Engineer: The target is the ribonuclease P protein component from Hyphomicrobium, with this sequence: MSRLPAAFARPSVLEARIPTLQTLKSRPEFLAVRGGRRSSTPAFLIEVRERPATENGGTARFGFTITKKIGNAVTRNRIRRRLKAAFAATAEGRARPSCDYVIVARHAALDRPFAALLEDVARAFAALHDNAKRSRSGEARPRPGKTVASKGST

The starting minibinder is: MSPEDIINDMILFLAYNSDDISIEAFMKLDSLLSEAGRILKNEEEDKLDKLFEEMEEAIELLDEDNRRRFKRKYEELRRRIRERFRRR

Analyst: Every structure and outcome here is a prediction from a structural model, plausible but not verified by measurement.

Engineer: The binder's Ile21, in the loop between helices 1 and 2, makes a backbone hydrogen bond to target Lys69. Does the I21M mutant bind less or more avidly than the starting design?

Analyst: More avidly, by prediction, so it becomes the template for further changes. Met21 keeps that bond. Binder Ser18 now rests against target Lys69 instead of Thr67, and binder Asp30 adds a backbone hydrogen bond to target Arg106. Flexible methionine may let the loop settle differently.

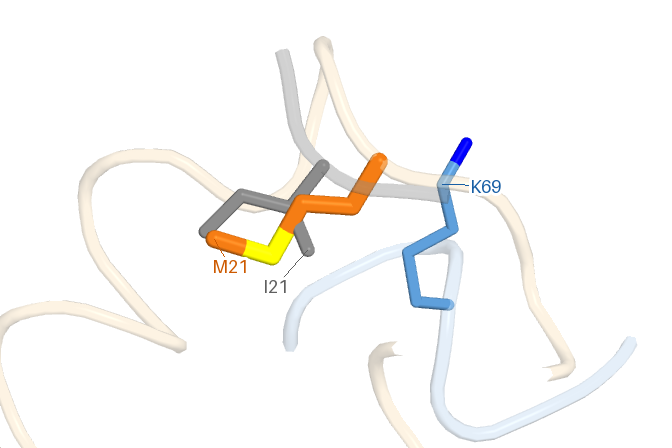
I21M beside target Lys69, with the old side chain gray, the new one orange and target residues blue. The close-ups each come from a single predicted structure, whose polar contacts are dashed; the text follows the consensus of the predictions, so the two can differ.

Engineer: In helix 1, Asn8 hydrogen-bonds to target Ser40 and touches Arg38 and Leu45, while Ile11 lies against target Leu45 and Arg106. Ser34, in helix 2, hydrogen-bonds to Arg106. Are N8E, I11W and S34Q together a gain or a loss?

Analyst: A large predicted loss. Glu8 pairs with Arg38 but drops the Ser40 bond, Trp11 also reaches target Val104 and Ala105, and Gln34 releases Arg106. Lost hydrogen bonds or tryptophan's bulk could be responsible.

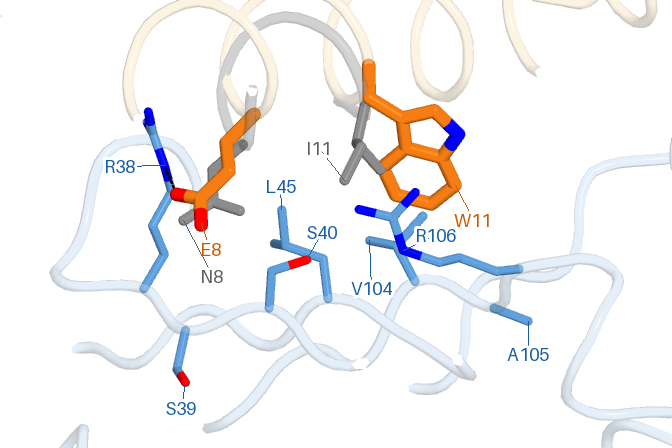
N8E and I11W among target Arg38, Ser40, Leu45, Val104 and Arg106.

Engineer: The template's Met21 holds target Lys69 through a backbone bond. Would M21D disrupt binding?

Analyst: Yes, severely in the model, which finds no reliable placement for the binder. Isoleucine and methionine both fit here, so the loop may need a hydrophobic side chain to keep its shape.

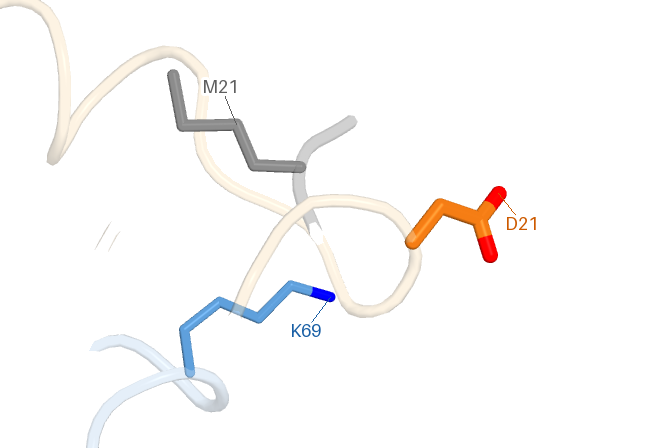
M21D near target Lys69, overlaid on the earlier pose.

Engineer: Binder Asn8 meets target Arg38, Ser40 and Leu45, binder Asp9 forms a salt bridge with Arg38, and Phe26 in helix 2 leans on target Lys69 and Ile70. Do N8H, D9S and F26D make a better binder?

Analyst: No, a far worse one is predicted. It docks differently, with Asp26 pairing with target Arg78 and Arg81, His8 grazing target Ile18 and Thr20, and Ser9 grazing target Leu14. Removing both a salt bridge and an aromatic contact probably undermines the original site.

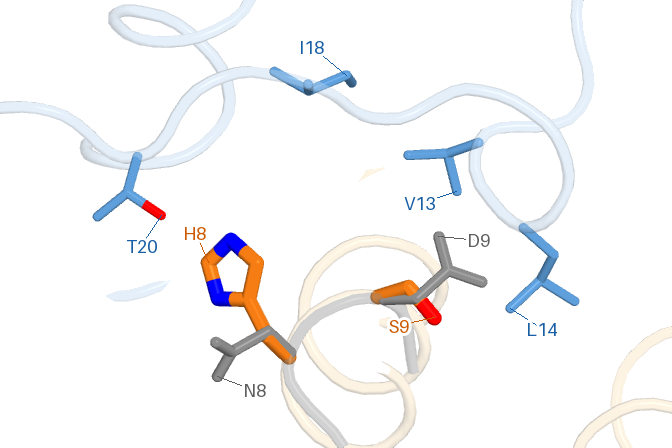
N8H and D9S near target Val13, Leu14, Ile18 and Thr20, with the old binder overlaid on the new pose.

Engineer: Tyr16, in helix 1, rests on target Arg34. Is binding less or more avid with Y16I?

Analyst: Much less avid, the model suggests, and the docking is uncertain. A short, branched isoleucine probably cannot replace the flat ring against arginine.

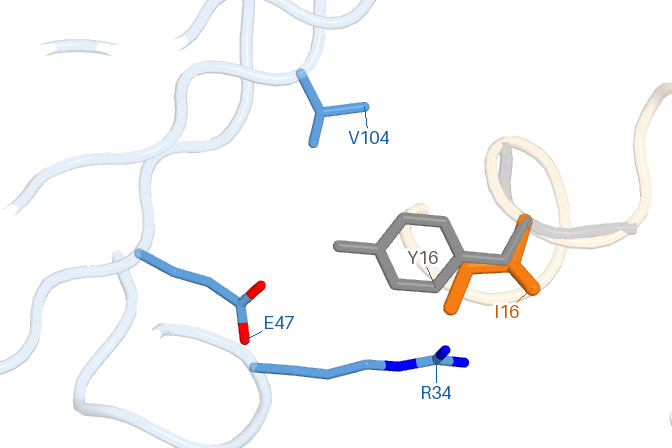
Y16I with target Arg34, Glu47 and Val104, overlaid on the earlier pose.

Engineer: Leu12, in helix 1, sits among target Arg38, Leu45, Glu47 and Val104. In the binder's loop, Ser18 hydrogen-bonds to target Thr67 and touches Lys69, which Asp19 only brushes. Is combining L12E, S18N and D19S a gain or a loss?

Analyst: Seemingly a heavy loss, with no dependable complex predicted. Putting a carboxylate on a partly hydrophobic patch beside Glu47 looks costly, though the loop changes may contribute.

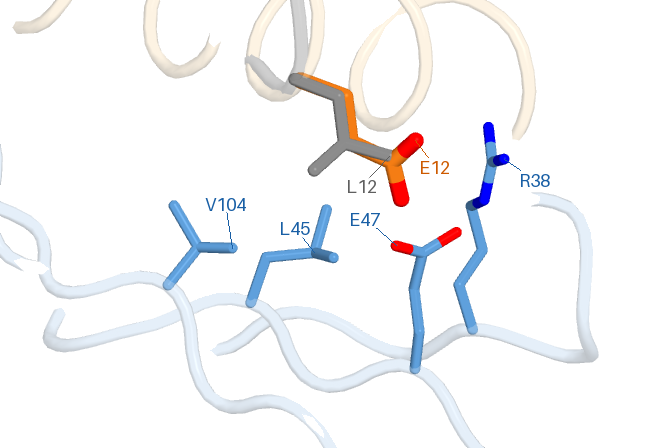
L12E among target Arg38, Leu45, Glu47 and Val104, overlaid on the earlier pose.

Engineer: Would D19I alone, at that loop position skimming target Lys69, disrupt binding?

Analyst: Yes, predicted binding falls sharply. Ile19 skims Lys69 just as lightly, so the contacts don't explain it. Aspartate may favor the loop's turn or suit the nearby positive charge.

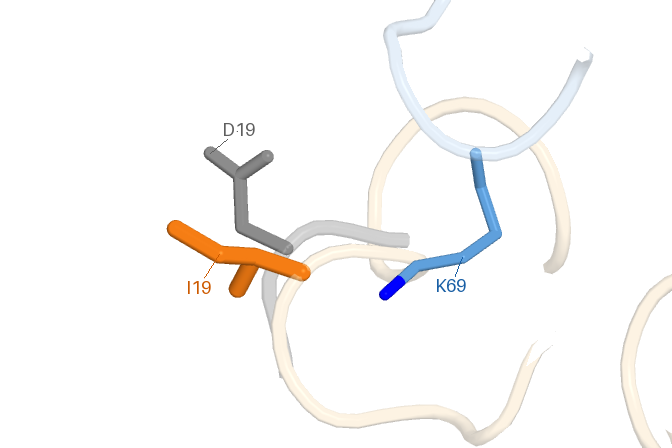
D19I beside target Lys69.

Engineer: Ala15, in helix 1, hardly reaches target Thr67 and Val104. In helix 2, Ile23 grazes target Lys69 and Lys41 has no lasting partner. Do A15H, I23Q and K41E make a better binder?

Analyst: Yes, by prediction they do, and this mutant is the new template. His15 fits against Val104 and Arg106 of the target and hydrogen-bonds to its Ala105 backbone. Gln23 bonds to the Lys69 backbone, binder Tyr16 picks up Val104, and Glu41 remains unpartnered. Filling space while satisfying backbone polar groups probably helps, but no single change can take the credit.

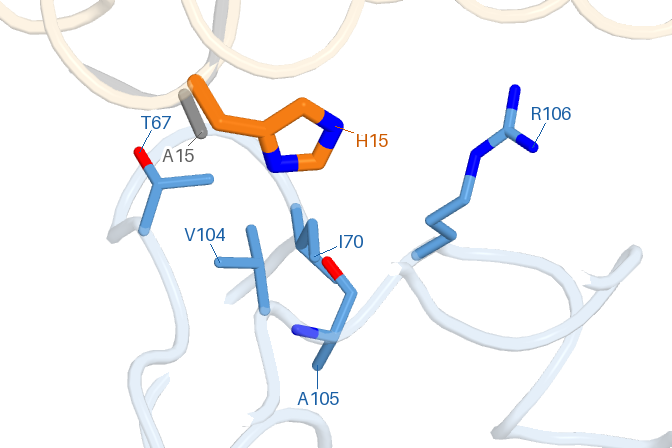
A15H among target Thr67, Ile70, Val104, Ala105 and Arg106.

Engineer: The binder's terminal Met1 is free of the target, its Leu12 touches target Arg38, Leu45 and Glu47, and its Gln23 has that Lys69 bond. Does a mutant with M1L, L12M and Q23A bind less or more avidly?

Analyst: Far less avidly, as modelled. Met12 adds target Val104, but Ala23 loses the hydrogen bond, and binder His15 and Tyr16 come off target Arg106 and Val104, respectively. The missing bond may matter, or methionine may displace its neighbors.

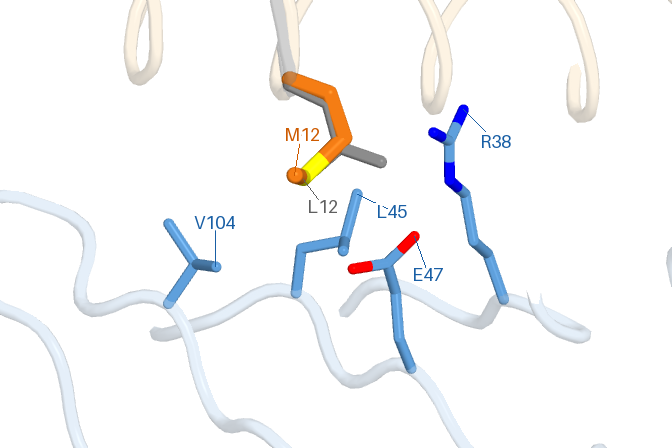
L12M among target Arg38, Leu45, Glu47 and Val104.

Engineer: Asp5, in helix 1, makes no consistent contact with the target. Is D5E a gain or a loss?

Analyst: Seemingly neither; the prediction is a wash, and the template keeps Asp5. Glu5 has the same charge and is equally uninvolved.

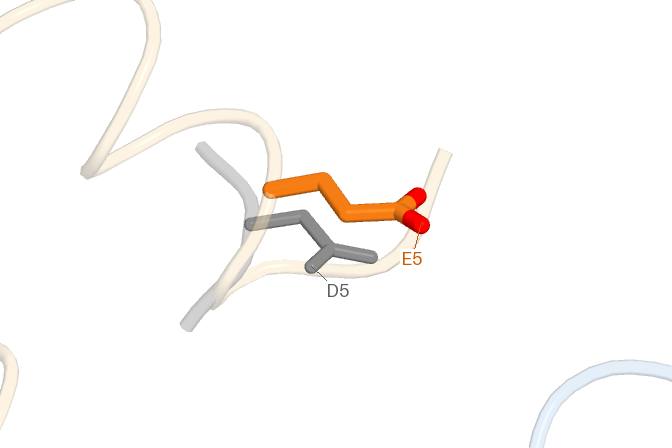
D5E, with no target residue near enough to draw.

Engineer: Leu33, in helix 2, just brushes target Arg106. Would L33D disrupt binding?

Analyst: Yes, it is expected to suffer badly. Asp33 forms no salt bridge with Arg106, binder Asp30 loses its backbone bond to that arginine, and binder Ser18 stops resting on target Lys69. Aspartate may unsettle a helix that leucine supports.

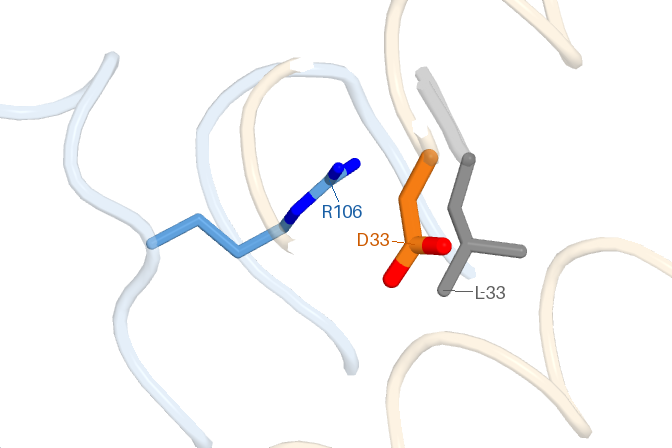
L33D beside target Arg106.

Engineer: Binder Asp9 pairs with target Arg38, while binder Asp30 holds target Arg106 by a salt bridge and a backbone bond, with Leu33 at the edge. Do D9V, D30E and L33Y improve the binder?

Analyst: No, it is computed to be much worse. The binder shifts and none of the new residues keeps hold of the target. Its Ile11, Leu12 and Tyr16 also lose interactions with target Arg106, Arg38 and Glu47, respectively. The salt bridges may help keep both helices in register.

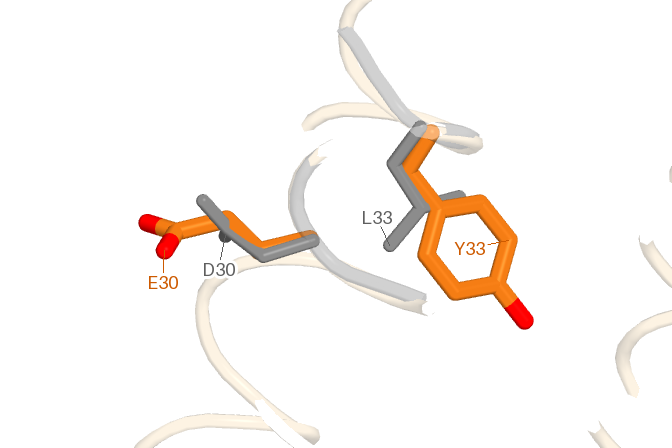
D30E and L33Y, with the old binder overlaid on the new pose and no target residue near enough to draw.

Engineer: With L33M alone, replacing the leucine at the fringe of target Arg106, is binding less or more avid?

Analyst: About equally avid in the prediction, so Leu33 stays. Met33 makes the same glancing contact. Alongside the aspartate result, this suggests a hydrophobic, helix-friendly residue suffices.

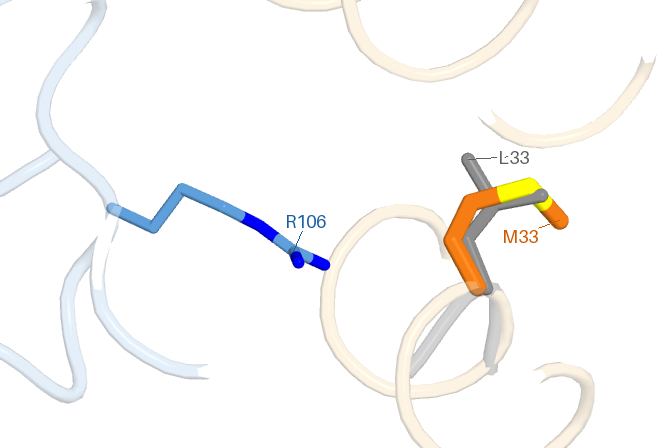
L33M beside target Arg106.

Engineer: The template's Phe26 lies against target Thr67, Lys69 and Ile70. Is F26Y a gain or a loss?

Analyst: A predicted gain, and it joins the template. Tyr26 keeps the same partners. Binder His15 now hydrogen-bonds to target Thr65 and touches it and Ile66, giving up its Ala105 bond and Arg106 contact, while binder Tyr16 loses a hydrogen bond to target Glu47. The hydroxyl may reseat the binder slightly while the ring preserves the packing.

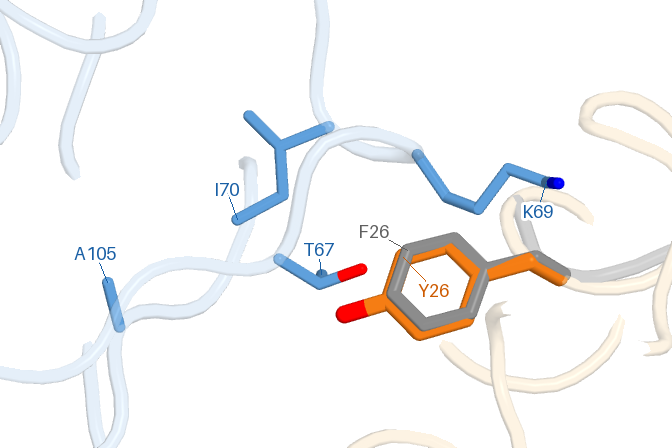
F26Y with target Thr67, Lys69, Ile70 and Ala105, the old binder overlaid on the new pose.

Engineer: Binder Tyr16 leans on target Arg34, binder Asp30 grips target Arg106, and binder Glu41 now has a salt bridge to target Arg123. Would Y16F, D30W and E41L disrupt binding?

Analyst: Yes, greatly, according to the model, which settles on no clear arrangement. Removing both acids from their arginines is a likely cause, though the tyrosine's hydroxyl is not tested separately.

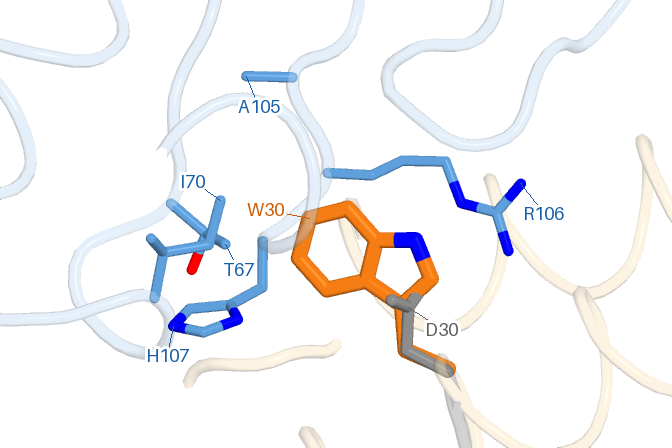
D30W near target Ile70, Arg106 and His107, overlaid on the earlier pose.

Engineer: Binder Asn8 bonds to target Ser40, binder Leu12 nestles among target Arg38, Leu45 and Glu47, and binder Tyr26 covers target Thr67, Lys69 and Ile70. Do N8K, L12Y and Y26N make a better binder?

Analyst: No, a much poorer one by prediction, without a trustworthy docking. Lysine may be repelled by Arg38, tyrosine may crowd the leucine's site, and asparagine lacks the ring's packing surface.

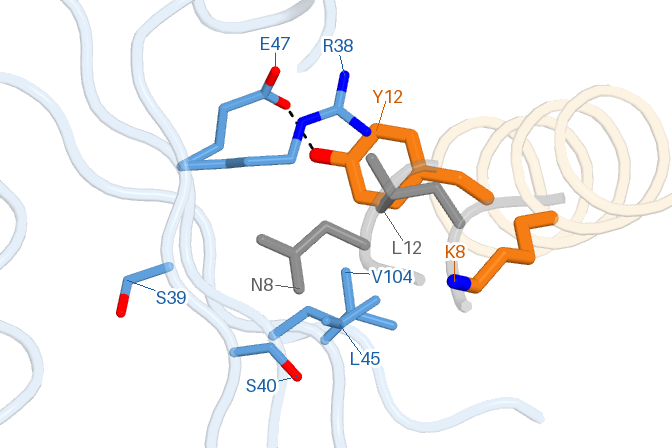
L12Y and N8K among target Arg38, Ser40, Leu45, Glu47 and Val104.

Engineer: Take binder Tyr26 off target Thr67, Lys69 and Ile70 with Y26F, and replace the acids facing target Arg106 and Arg123 with D30F and E41K. Less or more avid?

Analyst: Far less avid is the expectation, and the binder's position is unresolved. Earlier templates dock with both Phe26 and Lys41, so suspicion falls on losing Asp30, although that change is not isolated.

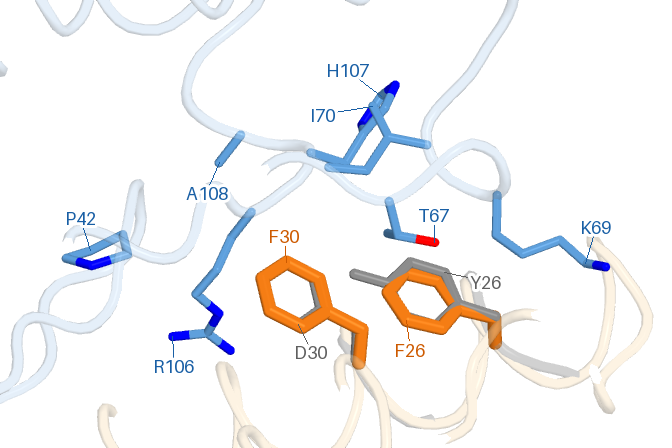
Y26F and D30F near target Thr67, Lys69, Ile70, Arg106 and His107, overlaid on the earlier pose.

Engineer: Arg88, at the binder's C-terminus, has no stable contact with the target. Is R88V a gain or a loss?

Analyst: Neither, as far as the model can tell, so Arg88 stays. Val88 also finds no partner, which probably explains the indifference.

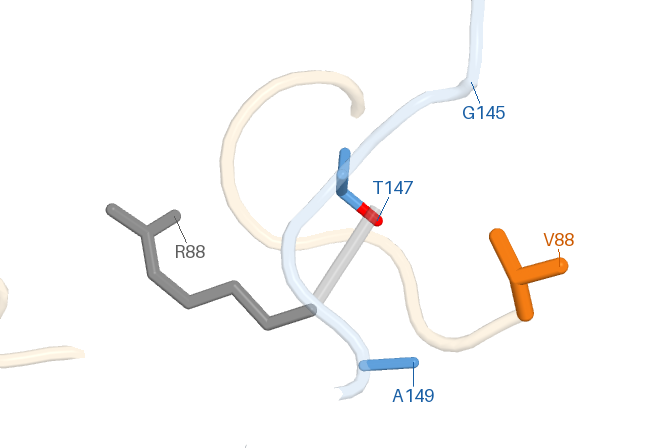
R88V with target Gly145, Thr147 and Ala149, the old binder overlaid on the new pose.

Engineer: Which design is best overall?

Analyst: The template carrying A15H, I21M, I23Q, F26Y and K41E. It is predicted to bind far better than the start, with a confidently modelled interface. Its sequence is: MSPEDIINDMILFLHYNSDDMSQEAYMKLDSLLSEAGRILENEEEDKLDKLFEEMEEAIELLDEDNRRRFKRKYEELRRRIRERFRRR

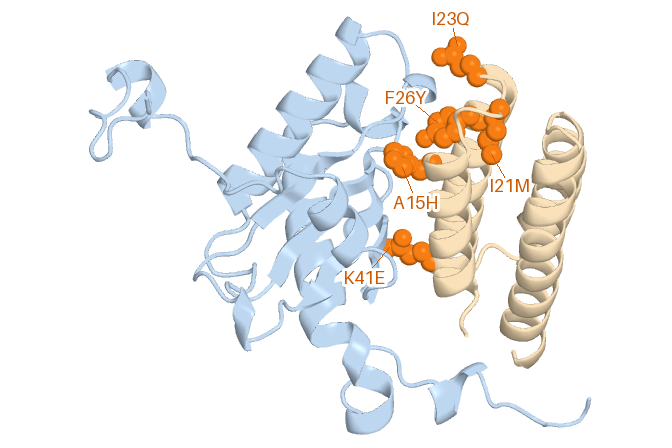
The final complex, with the target pale blue, the binder pale orange and side chains that differ from the start as orange spheres.

Engineer: What does this target want from a binder?

Analyst: The predictions favor hydrophobic packing on the target's strands, bordered by acids facing its arginines. Binder Ile11 and Leu12 cover target Leu45, while binder Asp9, Asp30 and Glu41 pair with target Arg38, Arg106 and Arg123. Aromatic rings suit binder positions 16 and 26, against target Arg34 and the Thr67 to Ile70 stretch, with tyrosine preferred to phenylalanine at 26.

They also favor neutral hydrogen-bonding side chains: binder Asn8, His15, Ser18, Gln23 and Ser34 reach target Ser40, Thr65, Thr67, the Lys69 backbone and Arg106, respectively. Many of these preferences rest on grouped changes, so their individual weights are uncertain.

Single changes argue for methionine at binder position 21, aspartate at 19, and leucine or methionine at 33, even though those side chains do little directly at the interface. The predictions disfavor aspartate at 21 or 33, isoleucine at 16 or 19, and combinations that replace Leu12, remove the ring at 26 or break the salt bridges. Acid appears useful where it can reach an arginine, but not where it displaces a hydrophobic residue.